Substitutions in a minibinder against a DUF1694 protein

The target is a DUF1694 domain-containing protein from Bacillota.

Target sequence: MEKDVEQLIVKSFFEKQFQDRVLHELFSPEKRHHALNRLCHQYTKLLREKYMVEIPPPNSDPTDIYELLKRNGAEKMCYSLSYNVDIDGKKLPLHEALEHAVGFGMPSIIFCIPGQLAYFEAEQGFGSPPRFLLKRPKLEL

Starting binder sequence: MMTDEEELKELKQWLKYDRALLRRVQARMKANKHGSKRRREKERKLRRSIRAFIRLVIAEIKAIEAK

A model of the two together, with the target as the first chain:
Amino acid sequence: MEKDVEQLIVKSFFEKQFQDRVLHELFSPEKRHHALNRLCHQYTKLLREKYMVEIPPPNSDPTDIYELLKRNGAEKMCYSLSYNVDIDGKKLPLHEALEHAVGFGMPSIIFCIPGQLAYFEAEQGFGSPPRFLLKRPKLEL
Amino acid sequence: MMTDEEELKELKQWLKYDRALLRRVQARMKANKHGSKRRREKERKLRRSIRAFIRLVIAEIKAIEAK
């Protein structure tokens, strides 16, 4: 787990009123699943809509999402916040992360390093899950 | 600030949602019994993740109720 990266994700893409709670939950091993359940059940309140760009169907294959992210400036490595226990809290190759996350059925945020860019897949209900790019202008400190 | 009672209500609501999700995933696994090996493996990993989250929520509820 990399706290600096998770703080950057939350500060970049989450609504201000939820940031402190989400960071507390993510950084507490016994509470981390609270943050992920909020992302699953309440993402429309939790994430800043103005930075969400809907990805239209069919874009349902890891390769589709990879190429879209590359066109938007993604590089080779990413960081995963995910309901998928196999990739959550890991820095890993973008290809590998997308193979696990795309079409999984539960949410992931795949944060592209370096950047102001992530892939978000919401919970799959009926049909294709909602899919988004999370994009914002370059973060200045 | 959340009290123990407020936290307990939220945990129980999440448990309901997670259990409904598990039932939906299990039904999808039955429907996809003859799907590709890769698809079936991904669905088993999803079920494992949901079960892990359910176990954590249940343990937390029990811990609060034992106070």
């Amino acid at each position: 787990m990399e706290k600096d990266v998770e703080q950057l994700i939350v500060k970049s893409f989450f609504e201000k009123q939820f940031q402190d709670r989400v960071l507390h939950e993510l950084f507490s091993p016994e509470k981390r699943h609270h943050a992920l359940n909020r992302l699953c059940h309440q993402y429309t309140k939790l994430l800043r809509e103005k930075y969400m760009v809907e990805i239209p169907p069919p874009n349902s294959d890891p390769t589709d999402i990879y190429e879209l992210l590359k066109r938007n400036g993604a590089e080779k490595m990413c960081y995963s916040l995910s309901y998928n226990v196999d990739i959550d809290g890991k820095k890993l190759p973008l290809h590998e992360a997308l193979e696990h996350a795309v079409g999984f059925g539960m949410p992931s945020i795949i944060f592209c390093i370096p950047g102001q860019l992530a892939y978000f897949e919401a919970e799959q209900g009926f049909g294709s899950p909602p899919r988004f790019l999370l994009k914002r202008p370059k973060l200045e400190l | 600030m959340m009290t123990d009672e407020e936290e307990l209500k939220e945990l129980k609501q999440w448990l309901k949602y997670d259990r409904a999700l598990l039932r939906r995933v299990q039904a999808r696994m039955k429907a996809n019994k003859h799907g590709s090996k890769r698809r079936r493996e991904k669905e088993r990993k999803l079920r494992r993740s949901i079960r892990a989250f359910i176990r954590l929520v249940i343990a937390e509820i029990k811990a609060i109720e034992a106070k």

All structures and binding effects described here come from computation, not from measurement.

1. What does D18→S, in the binder's first helix, do to binding? Prediction: The variant is expected to bind more weakly, and the starting design stays. D18 only grazes target N37, H41 and Y83. Serine may be too short to reach these polar groups, but the variant cannot be placed reliably on the target, so its contacts are unknown.

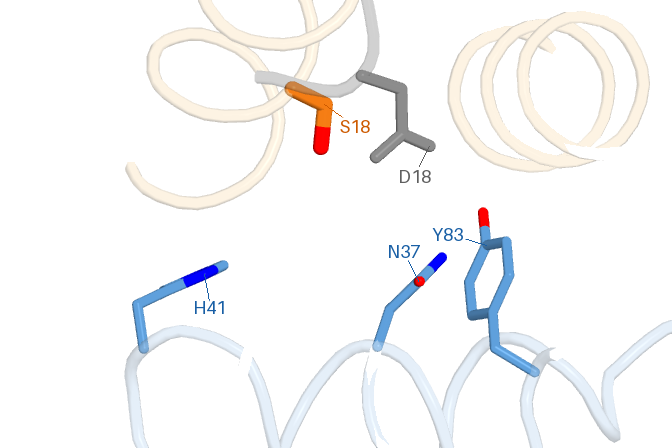
D18→S beside target N37, H41 and Y83, with the old side chain gray, the new one orange and the target's residues blue. The close-ups each come from a single predicted structure, whose polar contacts are dashed; a bond that most other predictions lack is treated as absent in the text.

2. What about R28→P/L46→F, one substitution in each helix? Prediction: The pair is expected to reduce affinity and is dropped. Beforehand, R28 brushes target Q124, and L46 rests against target F104 and M106; afterward, the binder's position is uncertain. Proline may disturb the first helix, or phenylalanine may crowd the interface, and this trial cannot separate the two.

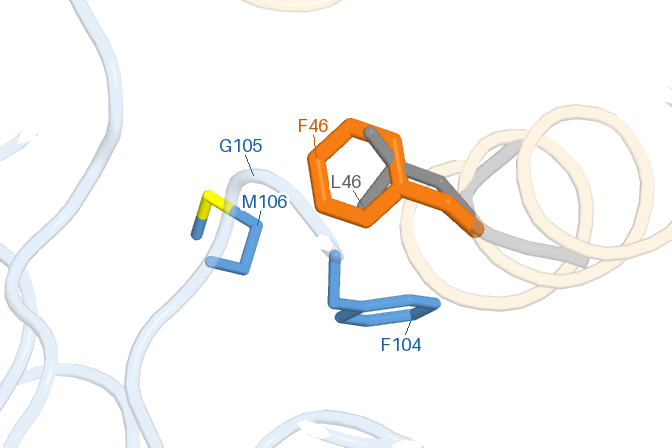
L46→F near target F104, G105 and M106, with the variant laid onto the earlier design's pose.

3. How does the binder fare with Y17→Q/L46→A? Prediction: It is predicted to bind much more tightly and becomes the best design so far. Q17 lies against target H41, as the tyrosine does, while A46 keeps target F104 but gives up M106. Binder R24 and R28 gain contacts along the target's Q124–G125 loop, although S49 loses some at target Y83 and V85. Smaller side chains may let the helices settle differently, but neither substitution can take the credit alone.

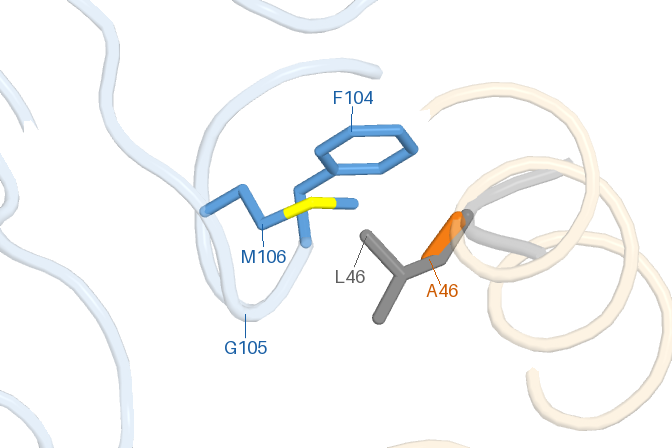
L46→A beside target F104, G105 and M106.

4. Does R48→K/E60→F, in the second helix, make a difference? Prediction: Expected affinity is about the same, so the pair is not kept. K48 loses arginine's salt bridge to target D86. F60 gives up hydrogen bonds to target H33 and H34, lying instead across E30, K31 and both histidines. The broad ring may make up for the lost polar contacts.

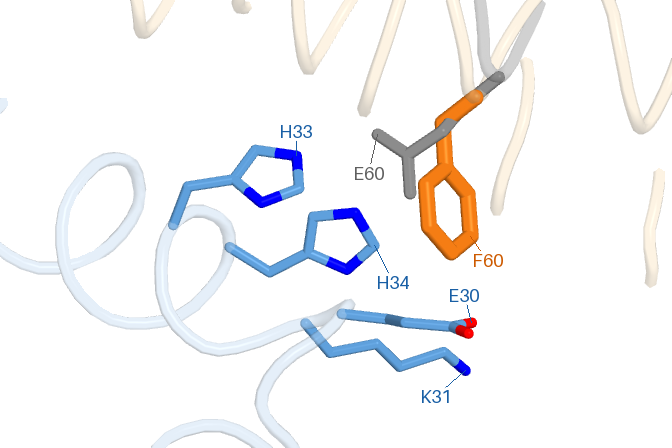
E60→F with target E30, K31, H33 and H34.

5. And if the binder carries R38→K/E60→L? Prediction: This variant is predicted to bind far more weakly and is discarded. K38 preserves the salt bridge to target E99. L60 still touches target H34 but cannot hydrogen-bond to it or to H33. Leucine plausibly offers the histidines neither a polar partner nor a broad ring, though the lysine may share the blame.

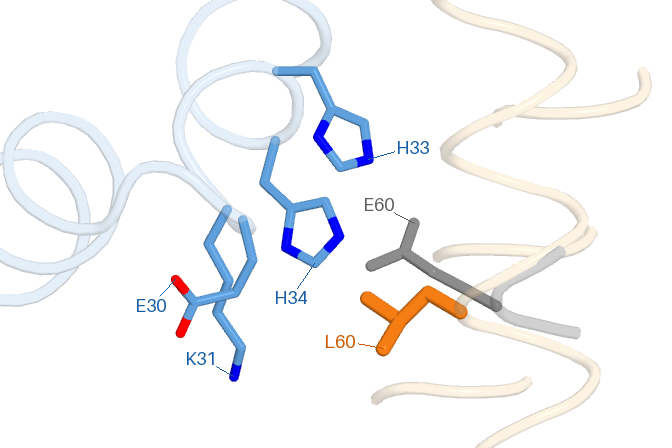
E60→L with target E30, K31, H33 and H34.

6. What follows from L11→R/L56→A? Prediction: These substitutions are expected to reduce affinity, and neither is retained. L11 makes only glancing contact with target H34, whereas R11 brings a positive charge near target R21 and R38, probably causing repulsion. A56 still meets target H33, with a smaller side chain. Binder E7 also loses its salt bridge to target K31, and E60 its hydrogen bond to target H33.

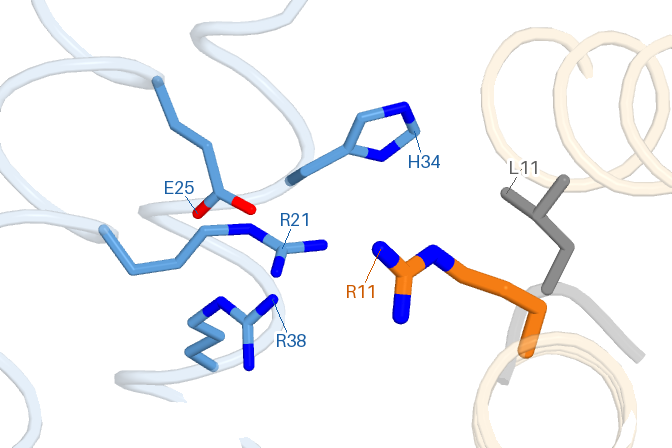
L11→R among target R21, E25, H34 and R38.

7. Where does R28→M/L56→H leave the design? Prediction: It is predicted to bind about as tightly as before, and the pair is set aside. M28 largely loses arginine's contact with target Q124, H56 takes over leucine's place against target H33, and binder I50 gains contact with target Y83. Both substituted positions seem to allow some variety.

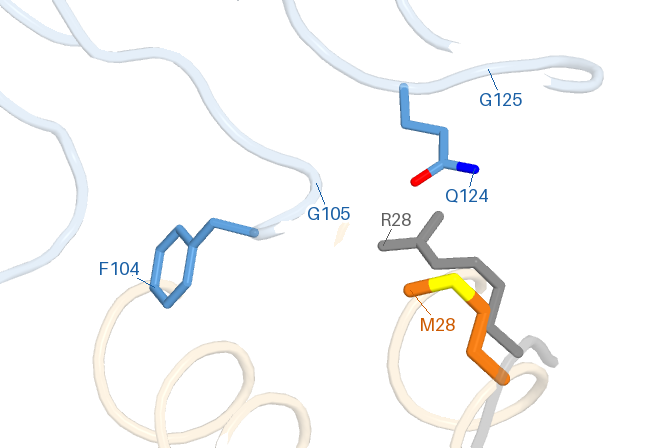
R28→M near target F104, G105, Q124 and G125.

8. What is the effect of I50→H, in the second helix? Prediction: It is expected to reduce affinity sharply, so isoleucine stays. Either side chain touches target M106, but with histidine, binder R24 loses its salt bridge to target E123 and its hydrogen bond to the Q124 backbone. A polar ring probably suits the nonpolar methionine poorly, and new contacts by binder W14 and L21 do not appear to compensate.

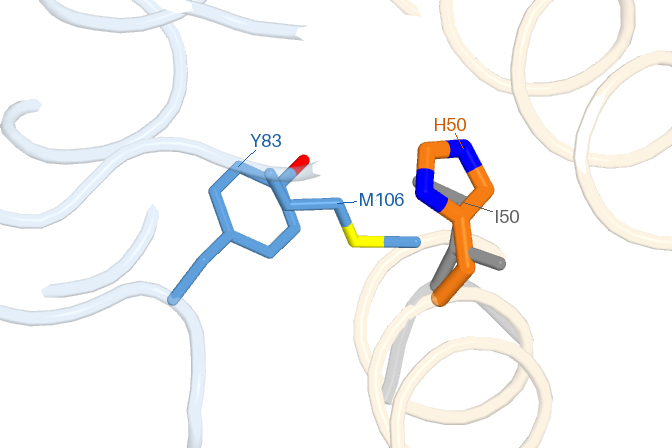
I50→H beside target Y83 and M106.

9. How does the first helix take W14→V/R28→N? Prediction: The binder is predicted to bind much more weakly, and the pair is rejected. W14 spans target H34, N37 and R38, while valine reaches only N37. N28 has no lasting contact to replace arginine's with target Q124. Despite gains elsewhere, losing the large aromatic surface is a likely cause, though this trial does not isolate it.

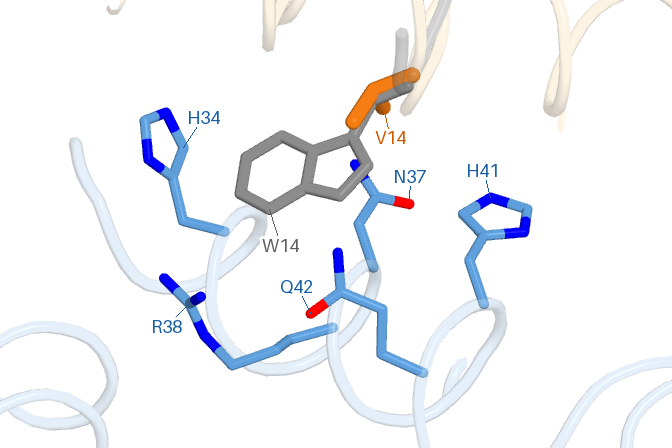
W14→V with target H34, N37, R38, H41 and Q42.

10. What happens with S49→F, in the second helix? Prediction: This substitution is expected to enhance affinity, and it joins the best design so far. Serine hydrogen-bonds to the backbone of target Y83; phenylalanine instead covers target loop residues N84, V85, D86 and F104. Binder K45 adds packing against target D86 and F104, and I50 against target Y83. Fuller contact with these loops seems to outweigh the lost hydrogen bond.

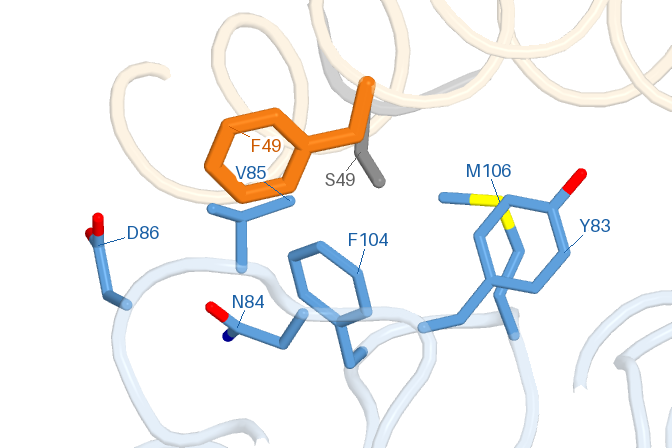
S49→F among target Y83, N84, V85, D86, F104 and M106.

11. What should we expect of L21→S/E60→D? Prediction: The variant is predicted to bind more tightly, and both substitutions are carried forward. S21 keeps leucine's contact with target M106 and adds a hydrogen bond to target E123. D60 retains the hydrogen bonds to target H33 and H34 but no longer packs against H34. Elsewhere, binder Q17 gains a hydrogen bond to target Q42 and L11 meets target H34, while binder R24 and K42 lose some loop contacts. The serine hydroxyl is a plausible contributor, but the two substitutions arrive together.

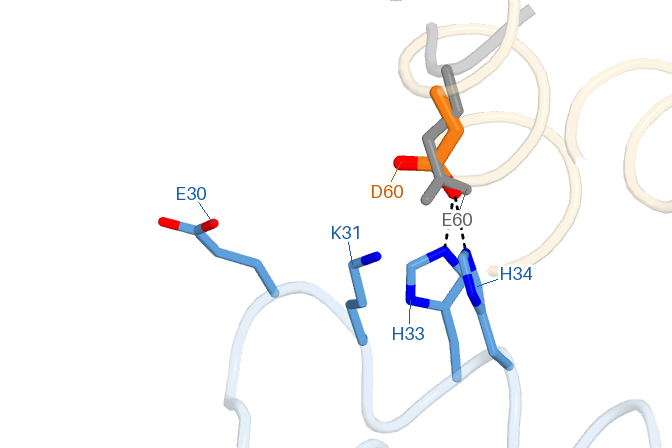
E60→D with target E30, K31, H33 and H34.

12. How does W14→F compare with the best design so far? Prediction: Expected affinity hardly changes, and tryptophan remains. Phenylalanine covers the same target residues, H34, N37 and R38, although the hydrogen bonds from binder positions 14 and 17 to target Q42 disappear. This suggests that an aromatic face against the target helix matters more than those bonds.

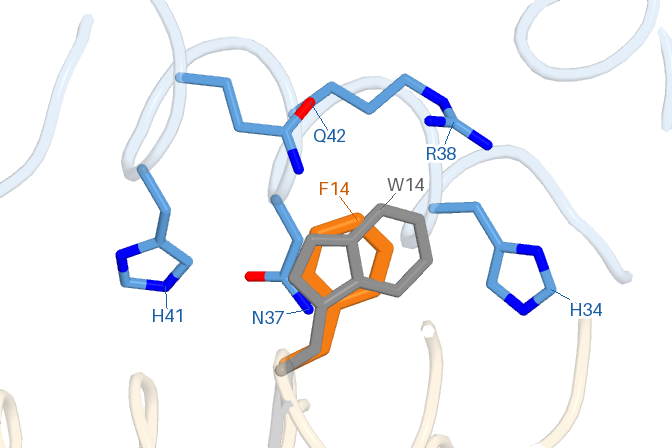
W14→F with target H34, N37, R38, H41 and Q42.

13. What comes of exchanging acidic side chains in E10→D/D60→E? Prediction: The two designs are predicted to bind about equally, so the exchange is not adopted. D10 maintains the salt bridge to target R38. E60, like aspartate, hydrogen-bonds to target H33 and H34, and it adds packing against H34. At both positions the carboxylate appears to count for more than the length of the side chain.

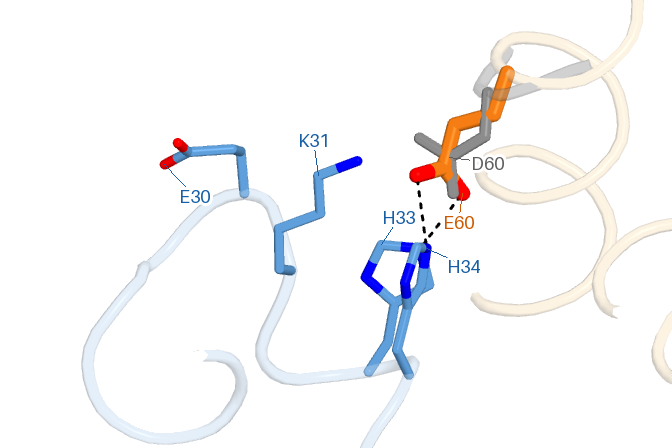
D60→E with target E30, K31, H33 and H34.

14. Does M2→Q/L56→Y shift the balance? Prediction: The pair is expected to leave affinity much as it is, and is not kept. In the binder's N-terminal loop, Q2 rests against target R21, which methionine only skims. Y56 contacts target H33, just as leucine does, so the larger ring finds no new partner.

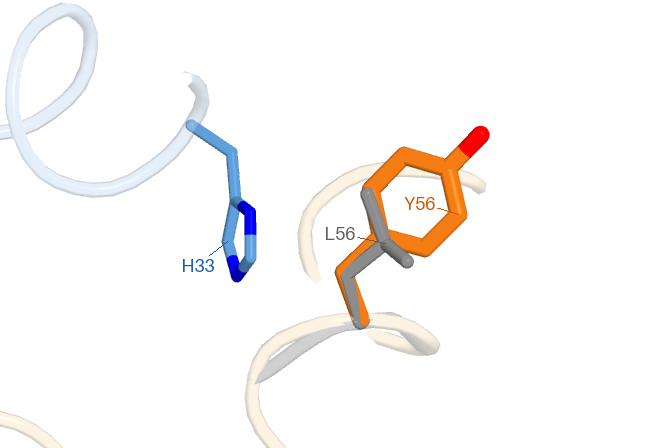
L56→Y beside target H33.

15. What if D18→N replaces an acid with its amide? Prediction: The variant is predicted to bind with similar strength, and aspartate stays. In the best design so far, D18 hydrogen-bonds to target N37 and H41. N18 keeps both bonds and adds one to target Y83, while binder I50 loses contact with that tyrosine. Taken with the serine trial, this suggests that reach and hydrogen bonding matter here more than charge.

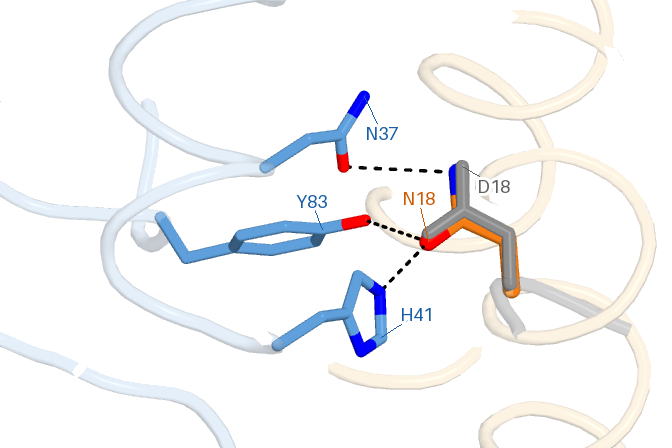
D18→N beside target N37, H41 and Y83.

16. How does the combination D18→N/F49→N perform? Prediction: Expected affinity is again about level, and neither substitution is taken up. N18 adds target Y83 to its partners as before. N49 loses the ring's contacts with target N84 and D86, but still touches V85 and F104 and hydrogen-bonds to the V85 backbone. A polar side chain can apparently stand in for the ring if it engages both loops.

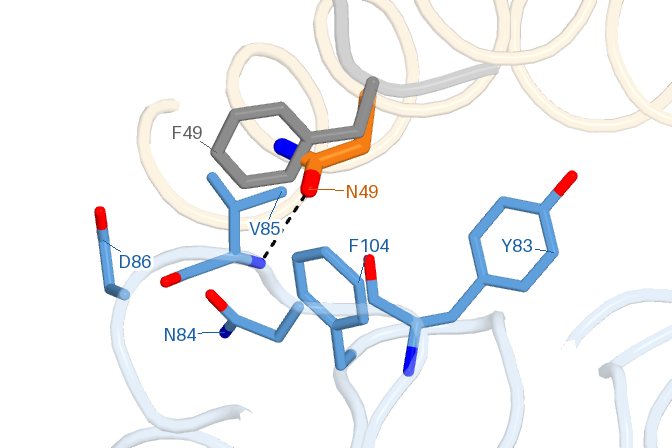
F49→N among target Y83, N84, V85, D86 and F104.

17. What does A46→W do in the second helix? Prediction: The variant is predicted to bind far more weakly, so alanine is retained. A46 touches only target F104, whereas tryptophan also reaches G105, M106 and Q124. Yet binder W14 and Q17 lose their hydrogen bonds to target Q42, and S21 loses contact with target M106. The bulky ring probably pushes the binder out of its seat: touching more residues need not mean fitting better.

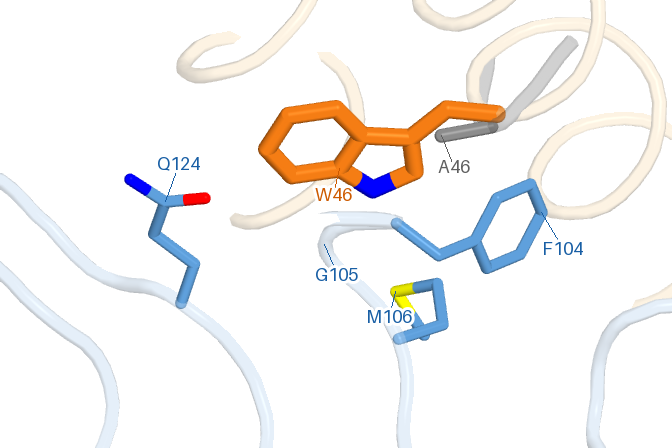
A46→W with target F104, G105, M106 and Q124.

The best design overall comes from trial 11. It carries Y17→Q/L21→S/L46→A/S49→F/E60→D and is predicted to bind much more tightly than the start.

Final binder sequence: MMTDEEELKELKQWLKQDRASLRRVQARMKANKHGSKRRREKERKARRFIRAFIRLVIADIKAIEAK

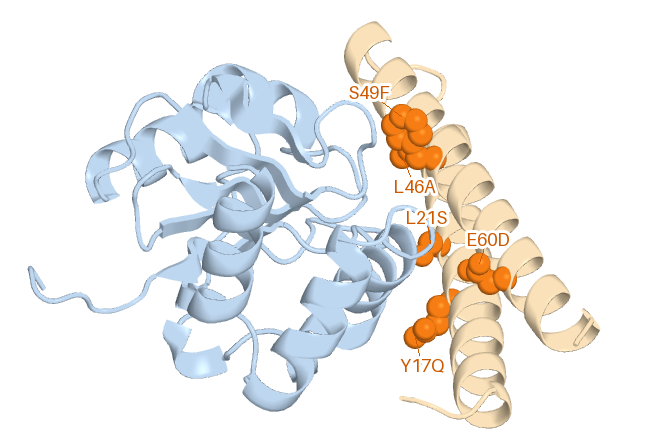
The whole final complex, with the target pale blue, the binder pale orange and the side chains that differ from the start as orange spheres.

What, then, does this target want from a binder? On the first helix, the predictions favor an aromatic residue at 14, tryptophan or phenylalanine, against target H34, N37 and R38, and aspartate or asparagine at 18 to hydrogen-bond with target N37 and H41. Glutamine at 17 and serine at 21 supply polar partners for target Q42 and E123, though each is favored only as part of a pair. Around them, binder E7, E10 and R24 form salt bridges with target K31, R38 and E123, respectively.

On the second helix, the predictions favor a small residue at 46 beside target F104, a side chain at 49 that reaches both target V85 and F104, and nonpolar isoleucine at 50 against target Y83 and M106. Binder F53 lies against target H33, L36 and Y83, but no trial tests it. Either acid suits position 60 opposite target H33 and H34, and phenylalanine appears tolerated there, as do histidine and tyrosine at 56.

The predictions argue most directly against tryptophan at 46, histidine at 50 and serine at 18. With less certainty, because the evidence comes from paired substitutions, they also disfavor a positive charge at 11, valine at 14, proline at 28 and leucine at 60.